Mutating an antibody Fv against a Labrys DUF3572 family protein

Target, a DUF3572 family protein from Labrys: MSVRLPQNFSPAAARTALDVLGAEIRVEKAASLERAGEAAGRAMAALHAASPDDPDRPRLLGDAADAVYGYFIQRELMGMASHGGVIRELRIPPEVLVRLGVRR

Starting Fv: VH: EVQLVQSGAEVKKPGESLKISCKGSGYKSRNNLIGWVRQMPGKGLEWMGDIAIFVSYETYSEKFKVQVTISADKSISTAYLQWSSLKASDTAMYYCARTVHYEDDDDIGPLAYWGQGTLVTVSS VL: DIVMTQTPLSLSVTPGQPASISCRSSQSPLDDYGETDLHWYLQKPGQSPQLLIYKVSNRASGVPDRFSGSGSGTDFTLKISRVEAEDVGVYYCSQTDPYTATFGQGTKVEIK

Predicted complex (target, then binder):
Amino acid sequence: MSVRLPQNFSPAAARTALDVLGAEIRVEKAASLERAGEAAGRAMAALHAASPDDPDRPRLLGDAADAVYGYFIQRELMGMASHGGVIRELRIPPEVLVRLGVRR
Amino acid sequence: EVQLVQSGAEVKKPGESLKISCKGSGYKSRNNLIGWVRQMPGKGLEWMGDIAIFVSYETYSEKFKVQVTISADKSISTAYLQWSSLKASDTAMYYCARTVHYEDDDDIGPLAYWGQGTLVTVSS
Amino acid sequence: DIVMTQTPLSLSVTPGQPASISCRSSQSPLDDYGETDLHWYLQKPGQSPQLLIYKVSNRASGVPDRFSGSGSGTDFTLKISRVEAEDVGVYYCSQTDPYTATFGQGTKVEIK
């Protein structure tokens, strides 16, 4: 007994709907990565603006480490395993890098 | 498409101040590094410094550290190169160049897009 | 500061013949992720510089496959398999690190 397709079913229309869904997933992943990058940038900007003796600097450093860690995770999930470019673009210092993934 | 448009040529006298600009367009809201490169007449390229616009952090070559100021206005995607007192030895072509934001592109080299250049002539 | 040394500084090439430009850095441009931040630029007469090769061997968008880059450690090479008239200009190697950049002196390529 052969499978009877519905009269309103179109294999091209079904494939097109799946293609649209795939594109929407890619757009959401890109948006999530962009938000993580903006969060890392804001945390780094706040850290850079603080003077070396700012009483808030330890908190700003921890916030920066957390945001950069989340960003690097998102980058790696998208297949970007090399972070040298973003370290340069965000001016991420070694003191932040050594703190990545440290619980506070 | 990414474009960098620099301000027009300048003819100045020694001791005058100057601020030239580099306006970027065609890239996402996240900013990249905008670098400044000097080319003296008949000479090679010299990196002067750059600014990480998103984090408002500029870095200078030691040679240029006290000679110029690099700044930016994030709201209009514009970087600036500024002298408080020009010298005849500042006569050169000045390029701005931008790195690729790695989420928007194929992750190409750090100075992938270049402005058209601004010729600065300082003569008494 | 890292010093980038190019050889030769000037090169005259018969059209259709190969050309090779060497670049030596005073210290390795290898970063902590195993990427080598060594790049090549071309400045054609009267034009702005343009990126040719990034991270040793990757051609930038629109760059013909007659251009290739290679090297490791502190020694790097740009090759043009068959030089064409449009390849005339000054070629620069460059390296970057998180806070600085450096250009070589340039190699002028001419057609004879």

The site was mostly helical, taking in target residues from E34 to H48, Y71 and R75, and a helix with flanking loops from M80 to L97. That stretch offered the charged R88, E89 and R91 beside the nonpolar I87 and L90. Residues are numbered sequentially along each chain, not by an antibody scheme. All structures and outcomes here were computed, and none was measured.

Round 1 made heavy-chain F54P/Y102N, which the model found less likely to bind than the starting design, the initial incumbent. F54 had rested on target G41, while Y102 had hydrogen-bonded to target Y71 and touched R75 and V86. The variant could not be placed reliably, so a cost from losing aromatic surface was only an inference.

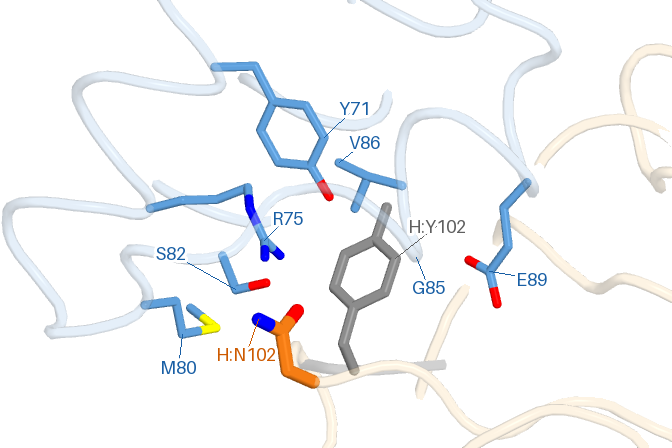
Heavy-chain Y102N overlaid on the earlier pose, with the old side chain gray, the new one orange, and target residues including Y71, R75 and V86 blue. Throughout, dashed lines are the polar contacts of just the one model drawn; a bond that most other predictions lack is treated as absent in the text.

In round 2, heavy-chain K28Y/D50Y/E103T lowered the predicted chance of binding. D50 had formed salt bridges with target R88 and R91, E103 had hydrogen-bonded to target Y71, and K28 had lacked a lasting contact. No dependable pose emerged, but replacing an acid beside arginines with a bulky neutral ring was a plausible liability.

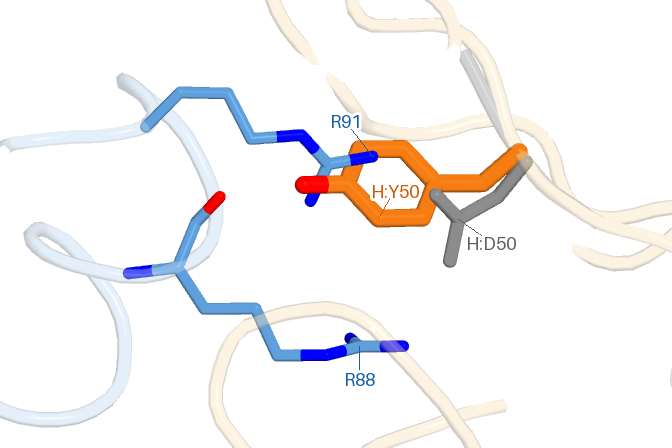
Heavy-chain D50Y overlaid on the earlier pose, beside target R88 and R91.

Round 3 paired heavy-chain E103V with light-chain D31A and was less likely to bind, by the model. Valine could not supply the side-chain hydrogen bond from E103 to target Y71, which may have mattered, whereas D31 had only grazed target S82. The new contacts were unresolved.

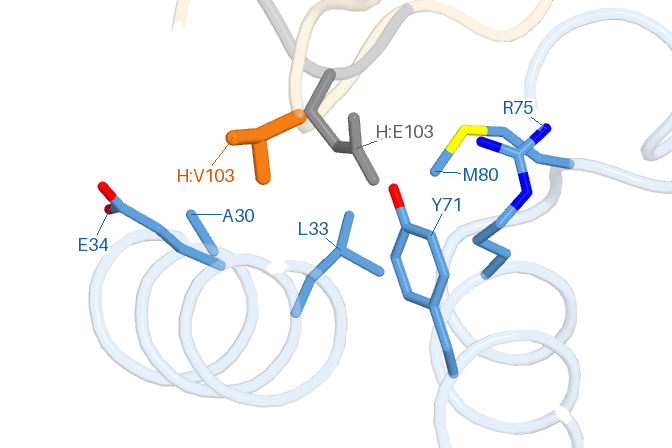
Heavy-chain E103V near target L33, E34 and Y71.

With heavy-chain F54V/V55T in round 4, modelled binding became less likely. F54 had covered target G41, and V55 had nestled among target G41, M44, A45, H48, L90 and R91. Threonine's hydroxyl perhaps suited that largely nonpolar patch poorly, though the pose was uncertain and the neighboring ring was lost too.

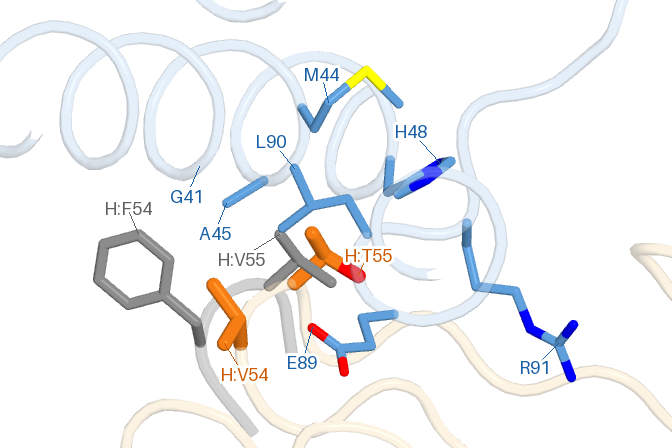
Heavy-chain F54V/V55T with target G41, M44, A45 and L90.

Round 5 combined heavy-chain T59Y with light-chain D97L/Y99Q/T100W, and the model rated it less likely to bind. T59 had hydrogen-bonded to target R91, and D97 had shared a backbone hydrogen bond with target R88. Y99 had brushed target R91 to P93, and T100 target R88. Crowding near the arginines was possible, but no trustworthy structure showed it.

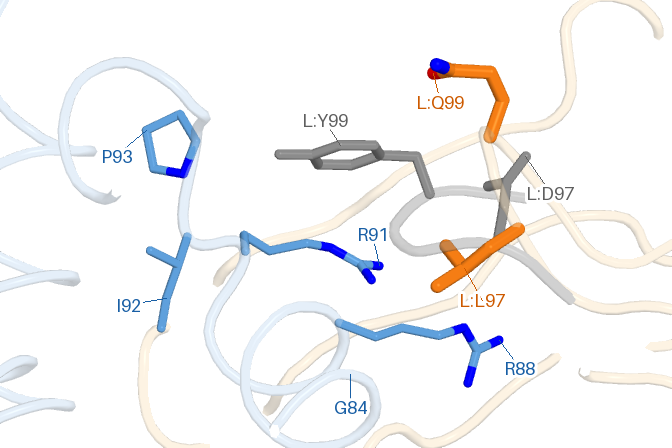
Light-chain D97L/Y99Q overlaid on the earlier pose, near target R88, R91 and P93.

Light-chain Y33H/T96D, in round 6, also made binding less likely in the model. Y33 had lain across target S82, H83, G84 and I87, with T96 at the edge of target R88. A smaller, more polar ring may have covered that surface less well, although the variant's placement was unclear.

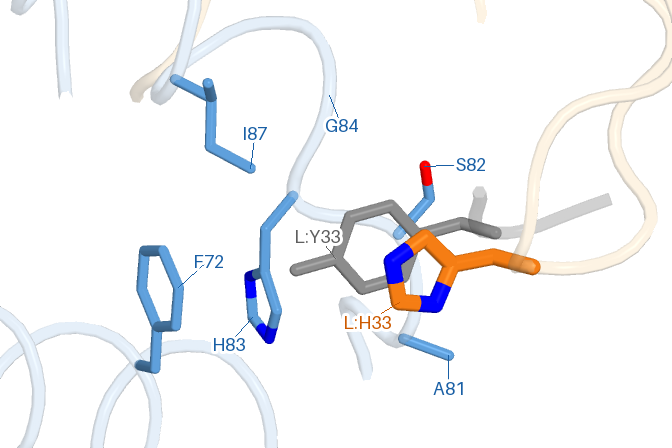
Light-chain Y33H with target S82, H83, G84 and I87.

Round 7 introduced heavy-chain V55I/H101L and light-chain P98E/Y99M, and the predicted likelihood of binding fell. V55 had been closely surrounded near target A45 and L90, and P98 had leaned on target I87, while H101 and Y99 had made only glancing contact. Extra bulk at heavy-chain 55 or a charge beside target I87 could have hurt, but there was no firm pose to check.

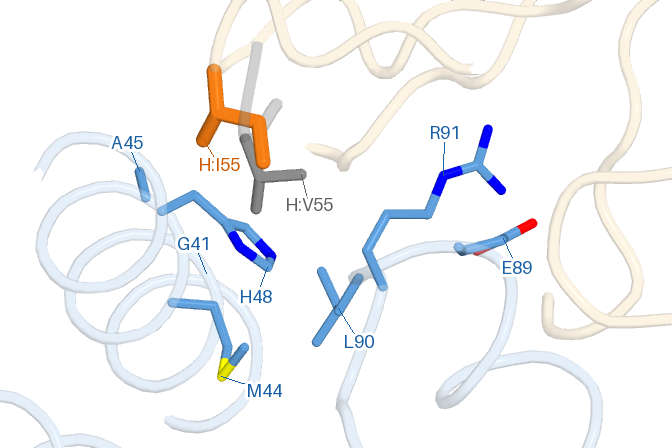
Heavy-chain V55I overlaid on the earlier pose, among target M44, A45, H48 and L90.

Round 8, heavy-chain F54H/Y57L, was predicted less likely to bind than the incumbent. The original rings had met target G41 at position 54 and target H48 and R91 at position 57. Their replacements could not be located with confidence, and the cause stayed open.

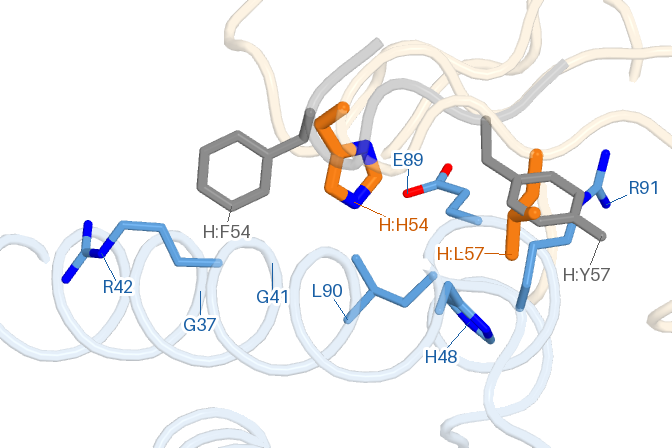
Heavy-chain F54H/Y57L with target G41, H48 and R91.

In round 9, heavy-chain V55K/T99N/Y102S with light-chain Y99F reduced the modelled chance of binding. T99 had hydrogen-bonded to target E89 and Y102 to target Y71, while Y99 had been peripheral. The pose was unresolved, but a long, charged lysine seemed an awkward substitute for valine against target M44, A45 and L90.

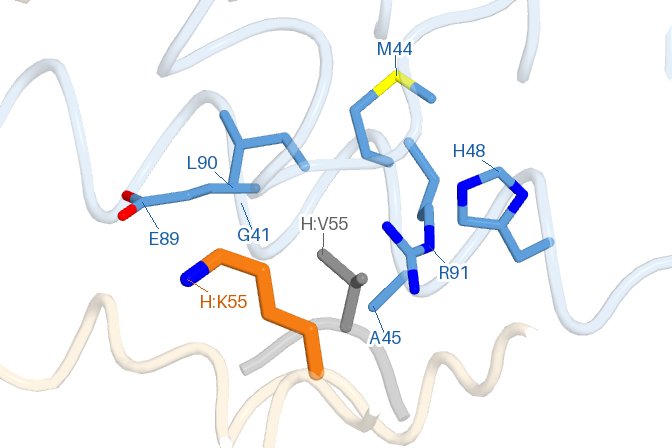
Heavy-chain V55K overlaid on the earlier pose, among target M44, A45, L90 and R91.

Round 10 brought heavy-chain T99E/Y102V/P110E and light-chain Y33Q, about as likely to bind as the incumbent, by the model. The mutations changed the partners of target E89, Y71 and the S82 to I87 surface, along with P110, which had no regular partner. With no reliable new pose, the contacts did not explain the tie. The starting design remained the incumbent.

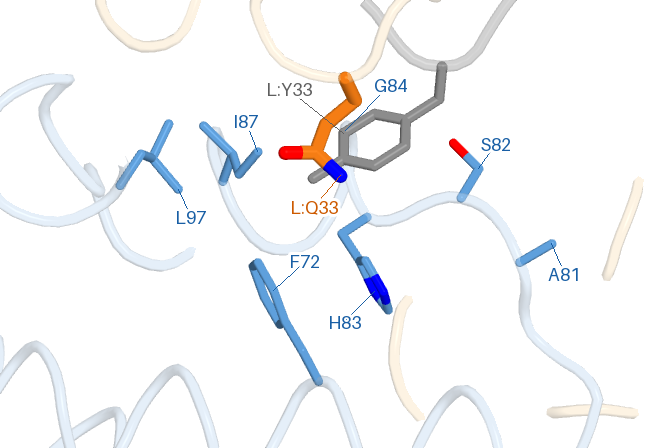
Light-chain Y33Q near target S82, H83, G84 and I87.

Round 11 made heavy-chain A52S alone, and the model judged it more likely to bind. Alanine had simply touched target R91, whereas serine hydrogen-bonded to the backbone of target E89. The hydroxyl probably helped by adding a polar anchor with little bulk. Elsewhere, heavy-chain R30 reached target G37, and heavy-chain Y102 lost its packing against target Y71. This became the incumbent.

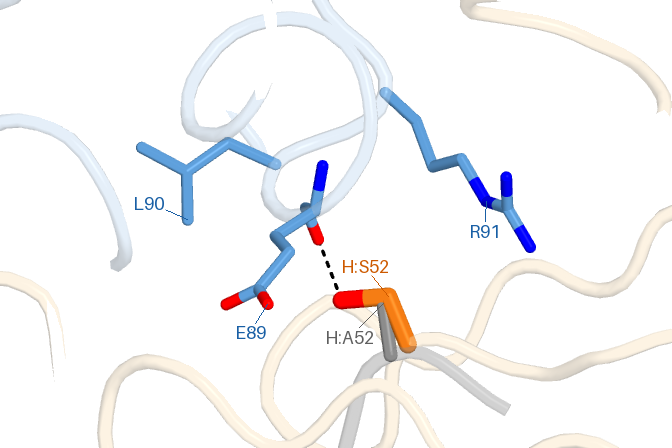
Heavy-chain A52S beside target E89, L90 and R91.

In round 12, heavy-chain T99E with light-chain Y33F raised the predicted likelihood of binding. Position 99 traded a hydrogen bond to target E89 for a salt bridge with target R88. F33 kept the ring against target H83, G84 and I87 and also met S82, while heavy-chain D50 and Y57 lost backbone hydrogen bonds to target R91. Charge pairing and a less polar ring may both have contributed, though T99E had brought no net gain among the mutations of round 10. Both mutations were carried forward.

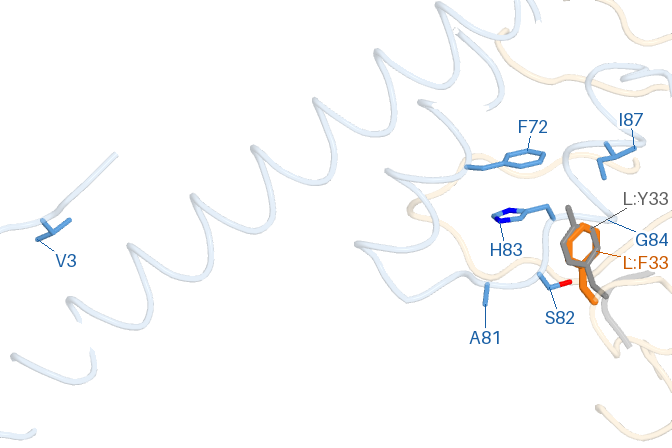
Light-chain Y33F with target S82, H83, G84 and I87.

Round 13 tried heavy-chain F54K/Y57S/E103D, which came out less likely to bind in the model. F54 had lain against target E38 and G41, but lysine met target L90 instead. S57 retained target H48 and R91 and added a backbone hydrogen bond to R91, while D103 lost a faint contact with target Y71 and M80. Among other shifts, light-chain T96 left target R88 and light-chain P98 lost its bond to target R91. Removing the ring over G41 was a plausible cause, though not isolated. The incumbent stayed.

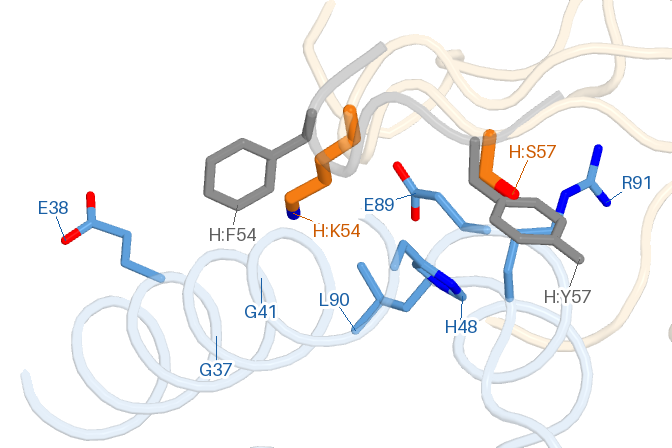
Heavy-chain F54K/Y57S with target E38, G41, H48, L90 and R91.

Heavy-chain L33V/F54W/D106G and light-chain P98F came together in round 14, giving a design predicted more likely to bind. W54 spanned target G41 and L90, as might suit a broad ring over the flat surface a glycine leaves on a helix. V33 touched target E89 where leucine had touched R88. D106 had lacked a stable contact, but G106 made a backbone-to-backbone hydrogen bond with target G85, and its heavy-chain neighbors D107 and I108 engaged target S82 and G84. Glycine's flexibility perhaps let that loop settle closer.

Light-chain F98 kept target I87, added G84, and made its backbone hydrogen bond to R88 instead of R91. Heavy-chain V55 lost target G41, and light-chain T100 lost a backbone bond to target R88. No single mutation could be credited, and all four entered the incumbent.

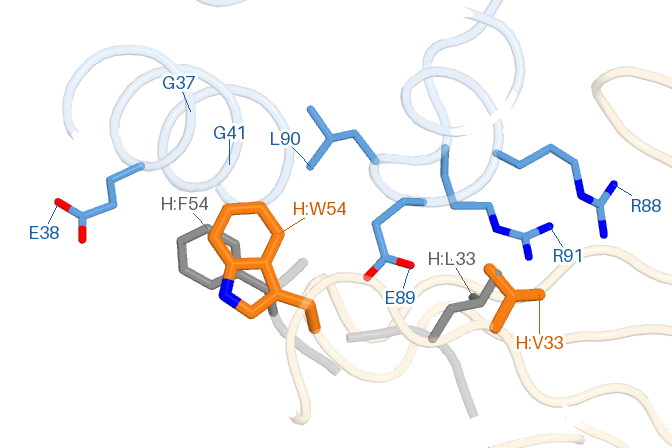
Heavy-chain L33V/F54W with target G41, R88, E89 and L90.

Round 15 added heavy-chain Y57S and light-chain T96I/T100F, and binding became more likely, by the model. S57 stayed against target H48 and R91 and gained a backbone hydrogen bond to R91. Like the threonines before them, I96 lay against target R88 and F100 only skimmed it. Heavy-chain N31 newly reached target E89, and light-chain Y99 target P93. Y57S had also been in the losing round 13, so the accompanying residues seemed to matter. All three mutations were kept.

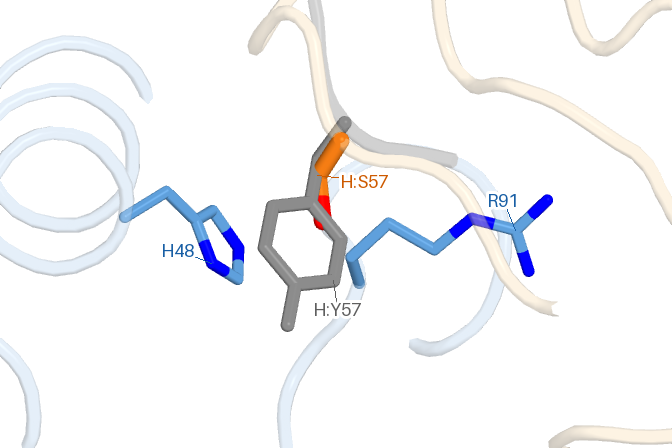
Heavy-chain Y57S beside target H48 and R91.

In round 16, heavy-chain W54F/G106N with light-chain F33Y lowered the computed chance of binding. F54 held target G41 and L90 but lost G37. N106 touched target R75 and M80 in place of the backbone bond to G85, and Y33 no longer reached target I87. Heavy-chain N31 exchanged packing for a backbone hydrogen bond at target E89. Any of the losses could have contributed, and the mutations were dropped.

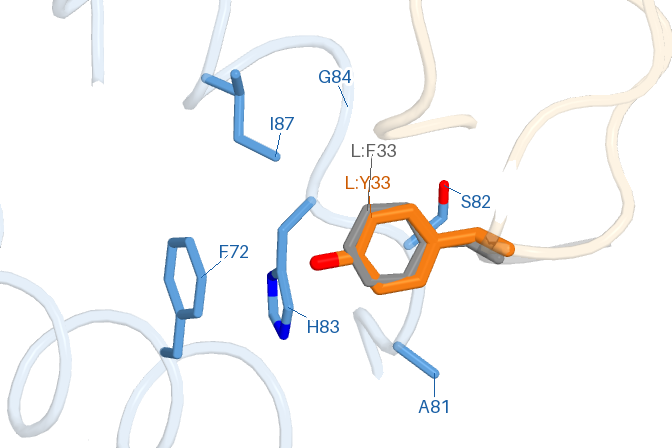
Light-chain F33Y with target S82, H83, G84 and I87.

The best design was the incumbent from round 15, carrying heavy-chain L33V/A52S/F54W/Y57S/T99E/D106G and light-chain Y33F/T96I/P98F/T100F. By the model it was far more likely to bind than the start, with moderate confidence in its interface.

Final Fv: VH: EVQLVQSGAEVKKPGESLKISCKGSGYKSRNNVIGWVRQMPGKGLEWMGDISIWVSSETYSEKFKVQVTISADKSISTAYLQWSSLKASDTAMYYCAREVHYEDDGDIGPLAYWGQGTLVTVSS VL: DIVMTQTPLSLSVTPGQPASISCRSSQSPLDDFGETDLHWYLQKPGQSPQLLIYKVSNRASGVPDRFSGSGSGTDFTLKISRVEAEDVGVYYCSQIDFYFATFGQGTKVEIK

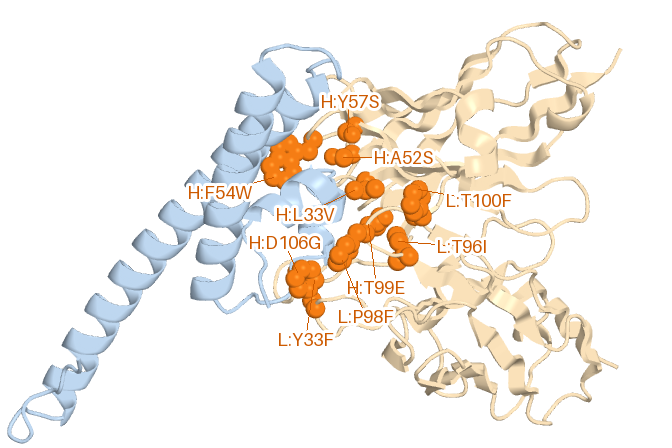
The final complex, with the target pale blue, the binder pale orange, and side chains that differ from the start as orange spheres.

The predictions favored a binder built around target R88, E89 and R91, with acids at heavy-chain 50 and 99 to pair with the arginines. They favored small residues making backbone-directed hydrogen bonds at heavy-chain S52, S57 and G106, of which only S52 was tested alone. They also favored nonpolar cover, with heavy-chain W54 over target G37, G41 and L90, a compact heavy-chain V55 against target A45 and L90, and light-chain F33 and F98 over target G84 and I87. The changes they disfavored, always in combination with others, were losing the acid at heavy-chain 50, placing a smaller or charged residue at heavy-chain 54, and making heavy-chain 55 larger or more polar.